Engineer: The target is an RNA-binding protein from Ignisphaera, and the binder is a nanobody. Residues are numbered sequentially along each chain.
Target sequence: MTCKDPEVYVGKKFFMRYVLAVLYKFYIEKCNRVKLRALGKNISKAVKTATSLEYLAQELIVSNIDIGTVAFVSEGHIRYVSSIDIEISNKNFIP
Starting binder sequence: QVQLVESGGGVVQPGRSLRLSCAASGSISDLFVIGWYRQAPGKQRELVASIIIALDVSNYADSVKGRFTISRDNSKNTMYLQMNSLKPEDTAVYYCYAIKFVRSPSGDDGFVRYWGQGTQVTVSS

This is the structural model for those sequences.
Amino acid sequence: MTCKDPEVYVGKKFFMRYVLAVLYKFYIEKCNRVKLRALGKNISKAVKTATSLEYLAQELIVSNIDIGTVAFVSEGHIRYVSSIDIEISNKNFIP
Amino acid sequence: QVQLVESGGGVVQPGRSLRLSCAASGSISDLFVIGWYRQAPGKQRELVASIIIALDVSNYADSVKGRFTISRDNSKNTMYLQMNSLKPEDTAVYYCYAIKFVRSPSGDDGFVRYWGQGTQVTVSS
Repeated sequence: MTCKDPEVYVGKKFFMRYVLAVLYKFYIEKCNRVKLRALGKNISKAVKTATSLEYLAQELIVSNIDIGTVAFVSEGHIRYVSSIDIEISNKNFIP
Repeated sequence: QVQLVESGGGVVQPGRSLRLSCAASGSISDLFVIGWYRQAPGKQRELVASIIIALDVSNYADSVKGRFTISRDNSKNTMYLQMNSLKPEDTAVYYCYAIKFVRSPSGDDGFVRYWGQGTQVTVSS
């Protein structure tokens, strides 16, 4: 398979689902980098997913972390939610 | 709690084959990762081969690709490392390992790594 969508959005499911999703992208889809993305209360789960990946596969590392704020409209109001983007990379493909 | 017991190490001539076995105390179907590391004298422990159980994906170090094959027999709760075309550079203590997902009552779930005791493989004329 070819790496087509190197992003995993962390939501309400059990964090193991996201661990497996990222592993699938690295080992089945052959991605060299995967971005883990989360909003609000799911940020903690994204961090746990990332640290678990480093523990599970010694070639996978957290190569970048970006935090921010996302604005969206809900029921006629602007809502602001904290965000995180965590980049996981295979260290064997980092120049 | 996972107990791992290696067997099958020994002294062999270059070009020959060995098969290592690692028996697990529980069901290997319940493990997340199984595999083999090795440590040569004066060197750091390095990954040789692994299986991500849920994905049924095997991974190999570049130095052993095409020569070594990792496998498992779930009915015997045993993993294997078939080592063909052995070279003196393969001389090391070989350790099987497993990673198990462990649930916590507090919801603080995580992964725990377990090691076998190691078995010596020596490739020498």

Analyst: Every structure and every binding outcome discussed here is computed; none has been measured.

Engineer: The first mutation is F32H, in the binder's CDR1. What does F32 touch, and how does the variant fare?

Analyst: F32 packs on M16, V19, L20, L23 and L56 of the target, a greasy patch. The variant scores below the starting design, which stays the best so far. H32 keeps only target M16, while binder V33 picks up L56 and binder I99 picks up Y55. The likely reason is polarity: histidine is a poorer match for hydrophobic neighbors than phenylalanine.

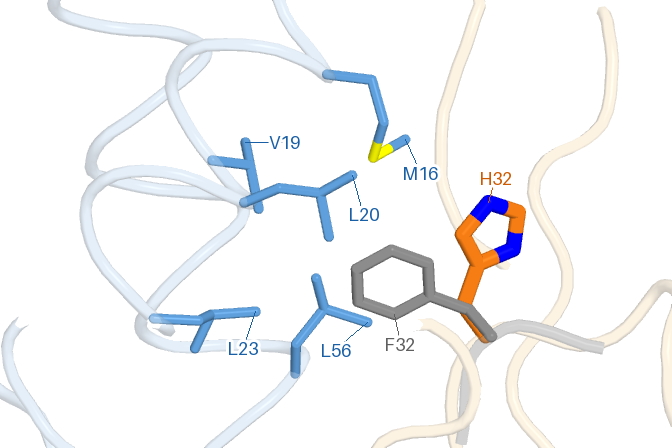
Close-up of F32H, with the old side chain gray, the new one orange, and target residues M16, V19, L20, L23 and L56 blue. In every panel, a dashed line is a polar contact in that particular model; the description keeps to bonds found in a majority of the models.

Engineer: Next is F101L in CDR3. F101 packs on target F14, F15 and M16. Does leucine change the prediction?

Analyst: Hardly: the variant scores level with the best design so far, and F101 is kept. L101 packs on the same three target residues, and binder D109 now also reaches target F14. Leucine gives up the aromatic ring but stays large and hydrophobic, which is probably enough here.

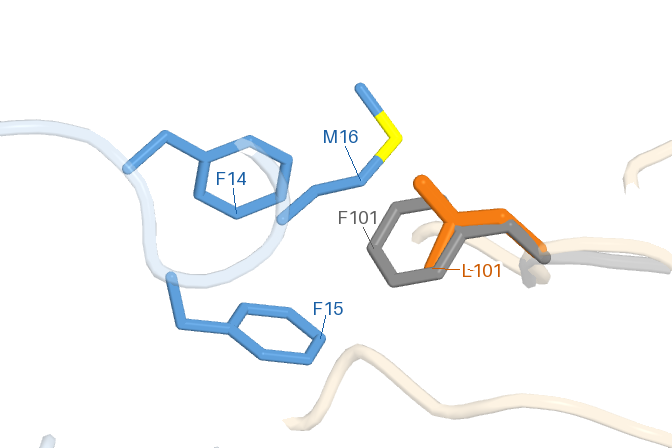
Close-up of F101L beside target residues F14, F15 and M16.

Engineer: R113T comes next, near the end of CDR3. What is R113 doing before the change?

Analyst: It bonds to target Y55 twice: its backbone hydrogen-bonds to Y55, and its side chain hydrogen-bonds to the backbone of Y55. With threonine there, the variant outperforms the starting design in silico and becomes the best design so far. T113 keeps the backbone bond, and its side chain now hydrogen-bonds to Y55 itself. Binder I99 also packs on Y55. A plausible reason is that threonine keeps the polar link without burying a long, charged side chain.

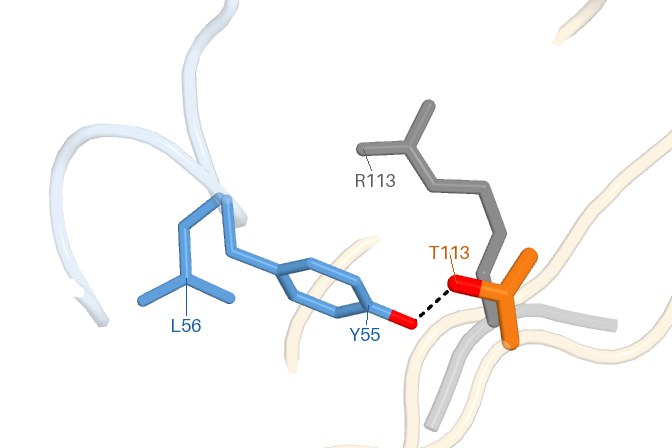
Close-up of R113T beside target residues Y55 and L56.

Engineer: With T113 carried forward, the next mutation is I99K, also in CDR3. I99 packs on target Y55 and L56. How does lysine do?

Analyst: By the model, this variant is less likely to bind than the best design so far, so I99 stays. K99 packs on the same two target residues, so the contacts alone don't explain the drop. Charge may: lysine's positive group gains nothing obvious beside hydrophobic L56.

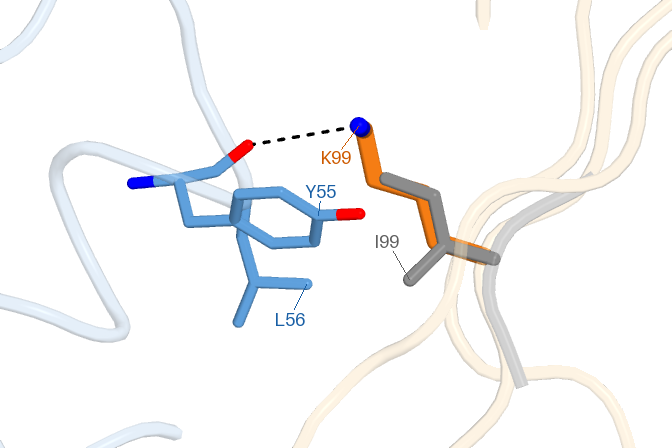
Close-up of I99K beside target residues Y55 and L56.

Engineer: Now F111Y, which adds one hydroxyl to a CDR3 phenylalanine. What surrounds F111?

Analyst: It packs on target F15, M16, S52, Y55 and L56. The variant underperforms the best design so far in silico, and F111 is retained. Y111 keeps only S52 and Y55. Elsewhere, binder F32 loses M16 and the backbone bond from T113 to Y55 disappears, while A54, F101 and D109 gain minor packing on the target's L20, V19 and F14. The hydroxyl probably sits poorly among hydrophobic side chains.

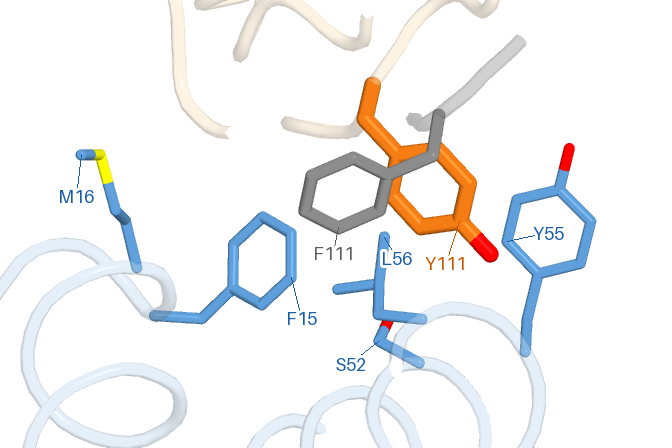
Close-up of F111Y beside target residues F15, M16, S52, Y55 and L56.

Engineer: Two mutations come together here: F32I/A54Y. F32, in CDR1, packs on target M16, L20, L23 and L56; A54, in CDR2, only grazes L20. What does the pair do?

Analyst: It leaves the prediction about where it was, so the best design so far is unchanged. I32 holds M16 and L56 but lets go of the two leucines, L20 and L23. Y54 packs on L20, and binder V33 gains L56. The new packing may offset the loss, though the pair can't show what each mutation contributes.

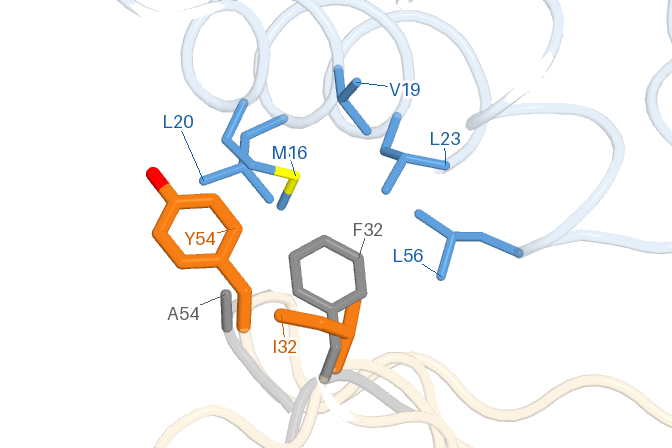
Close-up of F32I/A54Y beside target residues M16, V19, L20, L23 and L56.

Engineer: F101L returns, this time with T113 in place. F101 still packs on target F14, F15 and M16. Does the new background matter?

Analyst: Not noticeably. The variant again scores about the same as the best design so far, which keeps F101. L101 covers the same target trio, and binder D109 again touches F14. This fits the earlier inference that a bulky hydrophobic side chain is what this spot needs, aromatic or not.

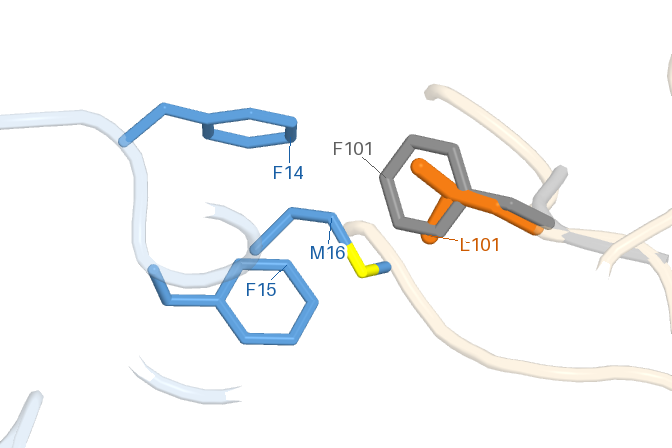
Close-up of F101L, in the background carrying T113, beside target residues F14, F15 and M16.

Engineer: V57A trims a CDR2 side chain that packs on target Y27. What follows?

Analyst: No clear change: the variant matches the best design so far in the predictions, and V57 stays. A57 makes only slight contact with target Y27 and I28. Meanwhile binder N59 gains a hydrogen bond to target E59, which may compensate for the thinner packing.

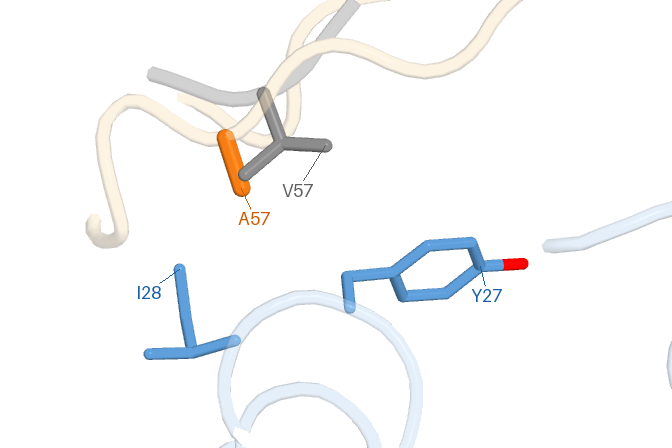
Close-up of V57A beside target residues Y27 and I28.

Engineer: Back to position 99, with I99R. The isoleucine packs on target Y55 and L56. Can arginine use its extra hydrogen-bonding ability?

Analyst: It does, yet the variant scores below the best design so far, and I99 remains. R99 still packs on Y55 and L56, and its side chain hydrogen-bonds to the backbone of both. Those bonds apparently don't repay the cost of placing a charged group where a hydrophobic one sat, the same inference as for lysine.

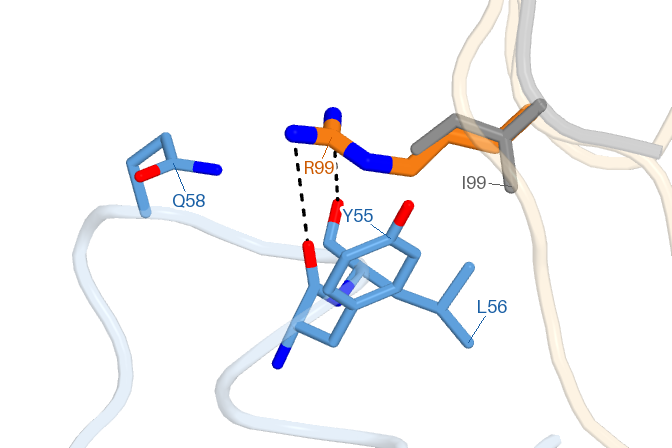
Close-up of I99R beside target residues Y55, L56 and Q58.

Engineer: The next variant is V33I/T113R. V33, in CDR1, barely meets target L56, and T113 hydrogen-bonds to Y55 through both backbone and side chain. The second mutation restores the original arginine. How does the pair score?

Analyst: About level with the best design so far, so neither mutation is carried forward. I33 packs on L56. R113 keeps its backbone bond to Y55, and its side chain returns to bonding with the Y55 backbone, while binder I99 loses Y55. The larger isoleucine may make up for the return of arginine, but the pair can't separate the two effects.

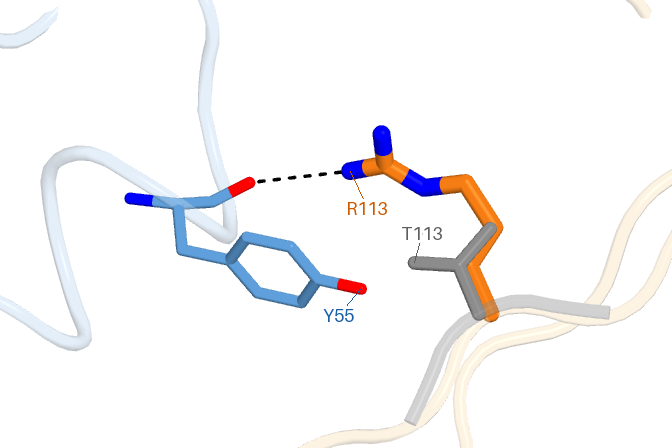
Close-up of T113R beside target residue Y55.

Engineer: I99W keeps position 99 uncharged but makes it much bulkier. I99 packs on target Y55 and L56. What does the model say?

Analyst: It rates this variant less likely to bind than the best design so far, and isoleucine stays. W99 touches the same two residues, and binder V33, L55 and F101 gain packing on the target's L56, L20 and V19. However, binder F111 loses F15, M16 and S52. Tryptophan's size probably disturbs its neighbor, so being hydrophobic isn't sufficient here.

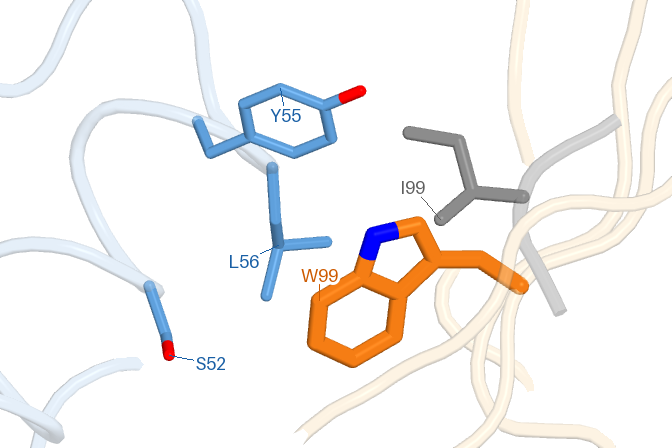
Close-up of I99W beside target residues S52, Y55 and L56.

Engineer: F101A cuts the CDR3 phenylalanine down to a methyl group. F101 packs on target F14, F15 and M16. What is the outcome?

Analyst: The variant underperforms the best design so far in silico, which keeps F101. A101 reaches only M16. Binder D109 moves onto F14 and F15, and A54 onto L20, without rescuing the score. Since leucine held level here, the likely problem is lost hydrophobic bulk.

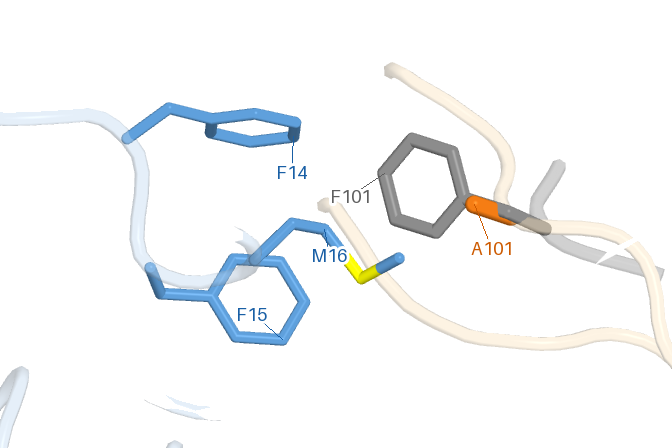
Close-up of F101A beside target residues F14, F15 and M16.

Engineer: F101V/F111Q changes both CDR3 phenylalanines. F101 packs on target F14, F15 and M16; F111 packs on F15, M16, S52, Y55 and L56. Does the interface hold?

Analyst: The variant scores far below the best design so far, which is unchanged. The model doesn't settle on a reliable binding arrangement, so there are no new contacts to interpret. Replacing two large aromatics with a smaller side chain and a polar one probably strips out much of the hydrophobic packing, but the blame can't be divided between them.

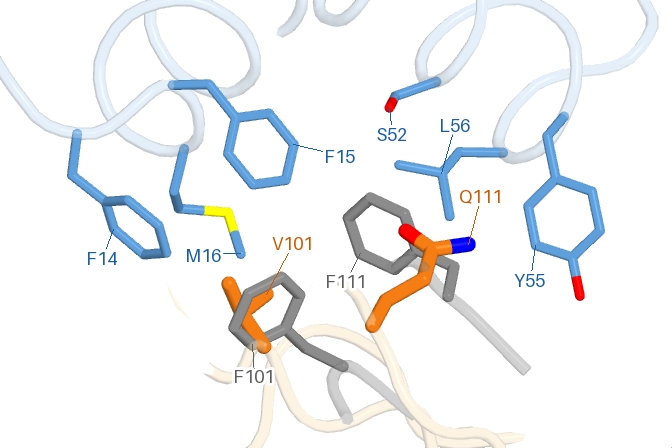
Close-up of F101V/F111Q beside target residues F14, F15, M16, S52, Y55 and L56.

Engineer: Next is V112L/T113M. V112 brushes target Y55, and T113 makes its two hydrogen bonds there. What happens when both become larger hydrophobics?

Analyst: The prediction stays about even with the best design so far, so V112 and T113 remain. L112 has no steady target contact, and M113 swaps the hydrogen bonds for packing on Y55. Binder I99 loses L56, and F111 loses M16 and L56. In return, V33 packs on L56, L47 packs on A57, and S50 hydrogen-bonds to the L56 backbone. These gains and losses may roughly cancel.

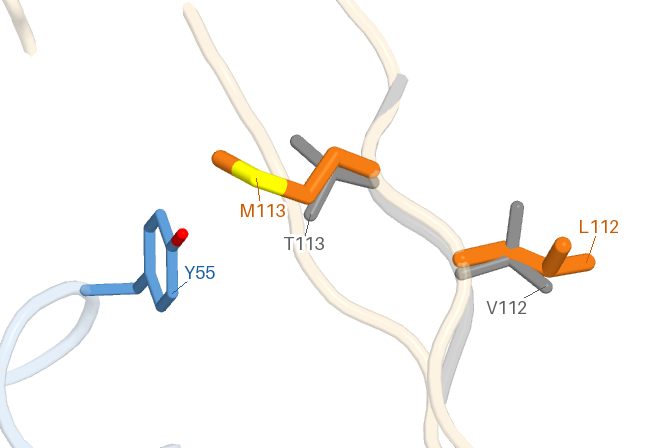
Close-up of V112L/T113M beside target residue Y55, with the old binder laid onto the new pose.

Engineer: F32M revisits CDR1, where F32 packs on target M16, L20, L23 and L56. How does methionine compare?

Analyst: It scores above the best design so far and takes its place. M32 packs on M16 and L56 only, although binder V33 gains L56. Fewer partners for residue 32 don't explain a better score. Methionine does stay hydrophobic, unlike histidine, and its flexibility may help it settle.

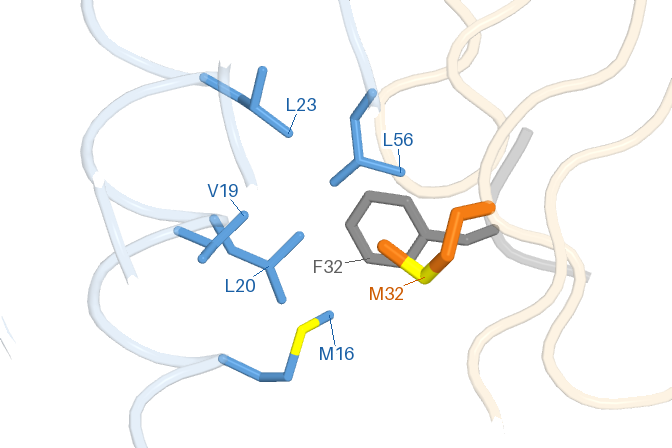
Close-up of F32M beside target residues M16, V19, L20, L23 and L56.

Engineer: With M32 in place, N59V/D109F comes next. N59, in CDR2, packs on target Y27; D109, in CDR3, hydrogen-bonds to K48 through its backbone. What does the pair do?

Analyst: It outperforms the best design so far in silico, and both mutations are carried forward. V59 still packs on Y27. F109 keeps the backbone bond to K48 and adds packing on F14 and F15. That new aromatic packing is a likely contributor, but the mutations were made together, so V59 may share the credit.

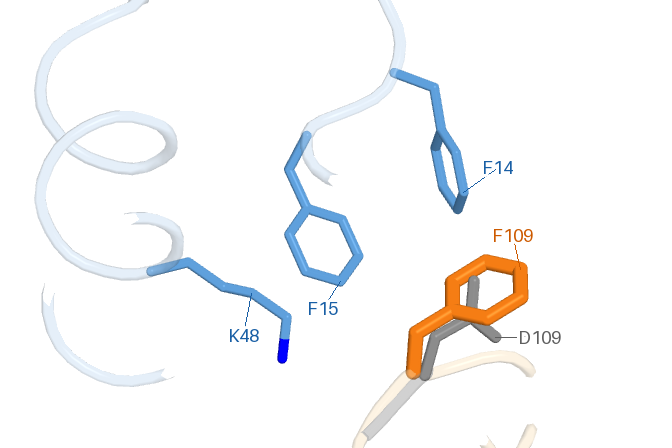
Close-up of D109F beside target residues F14, F15 and K48.

Engineer: M32V now shortens the CDR1 side chain that packs on target M16 and L56. Does it matter?

Analyst: The model sees little difference, so M32 stays in the best design so far. V32 keeps L56 but loses M16, while binder A54 gains L20. Valine is still hydrophobic, which may be why the score holds.

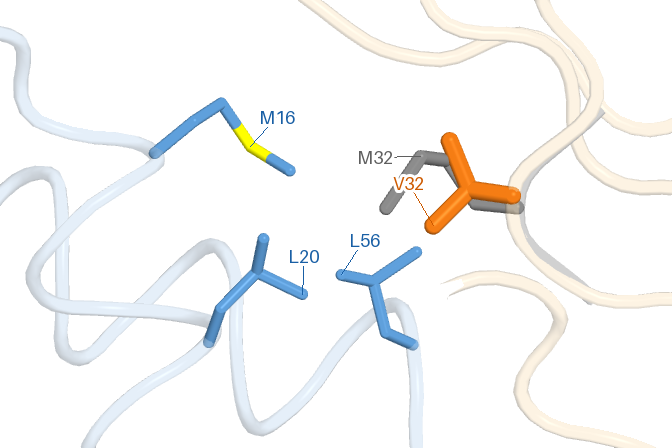
Close-up of M32V beside target residues M16, L20 and L56.

Engineer: Which design finishes best, and what sets it apart from the start?

Analyst: The one carrying F32M, N59V, D109F and R113T. It scores far above the starting design, with a confidently predicted interface.
Final binder sequence: QVQLVESGGGVVQPGRSLRLSCAASGSISDLMVIGWYRQAPGKQRELVASIIIALDVSVYADSVKGRFTISRDNSKNTMYLQMNSLKPEDTAVYYCYAIKFVRSPSGDFGFVTYWGQGTQVTVSS

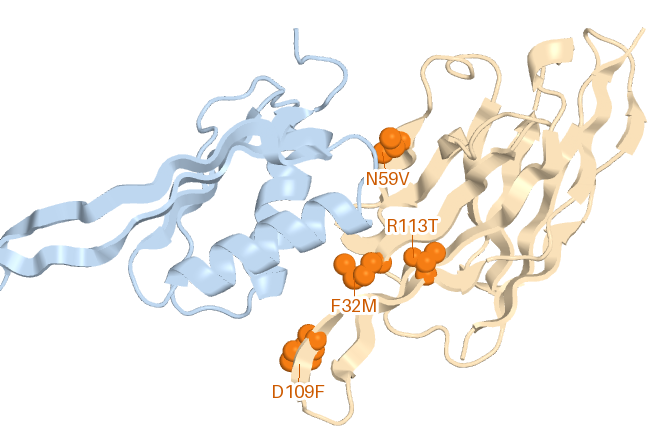
The whole final complex, target pale blue and binder pale orange, with the side chains that differ from the start as orange spheres.

Engineer: What does this target want from a binder?

Analyst: The predictions favor a hydrophobic surface, anchored by CDR3. Position 101 needs bulk against target F14, F15 and M16: phenylalanine and leucine score alike, while alanine falls short. Position 111 favors phenylalanine against M16, S52, Y55 and L56; even tyrosine's single hydroxyl costs. Position 99 favors isoleucine beside Y55 and L56, since lysine, arginine and tryptophan all score lower.

At position 32, facing M16 and L56, choose an uncharged, hydrophobic side chain: methionine scores above phenylalanine, valine matches methionine, and histidine does worse. Phenylalanine at 109 looks promising against F14 and F15, though it was tested only with N59V. At 113, threonine beats arginine in the direct comparison, but the paired variants there score level, so that preference is less firm.

In CDR2, I52, L55, V57 and V59 cover target L23, Y24, Y27 and I28. Trimming V57 to alanine makes little difference, and I52 and L55 were never varied, so their importance is untested. Above all, avoid charge or excess bulk at 99, polarity at 32 and 111, and small side chains at 101.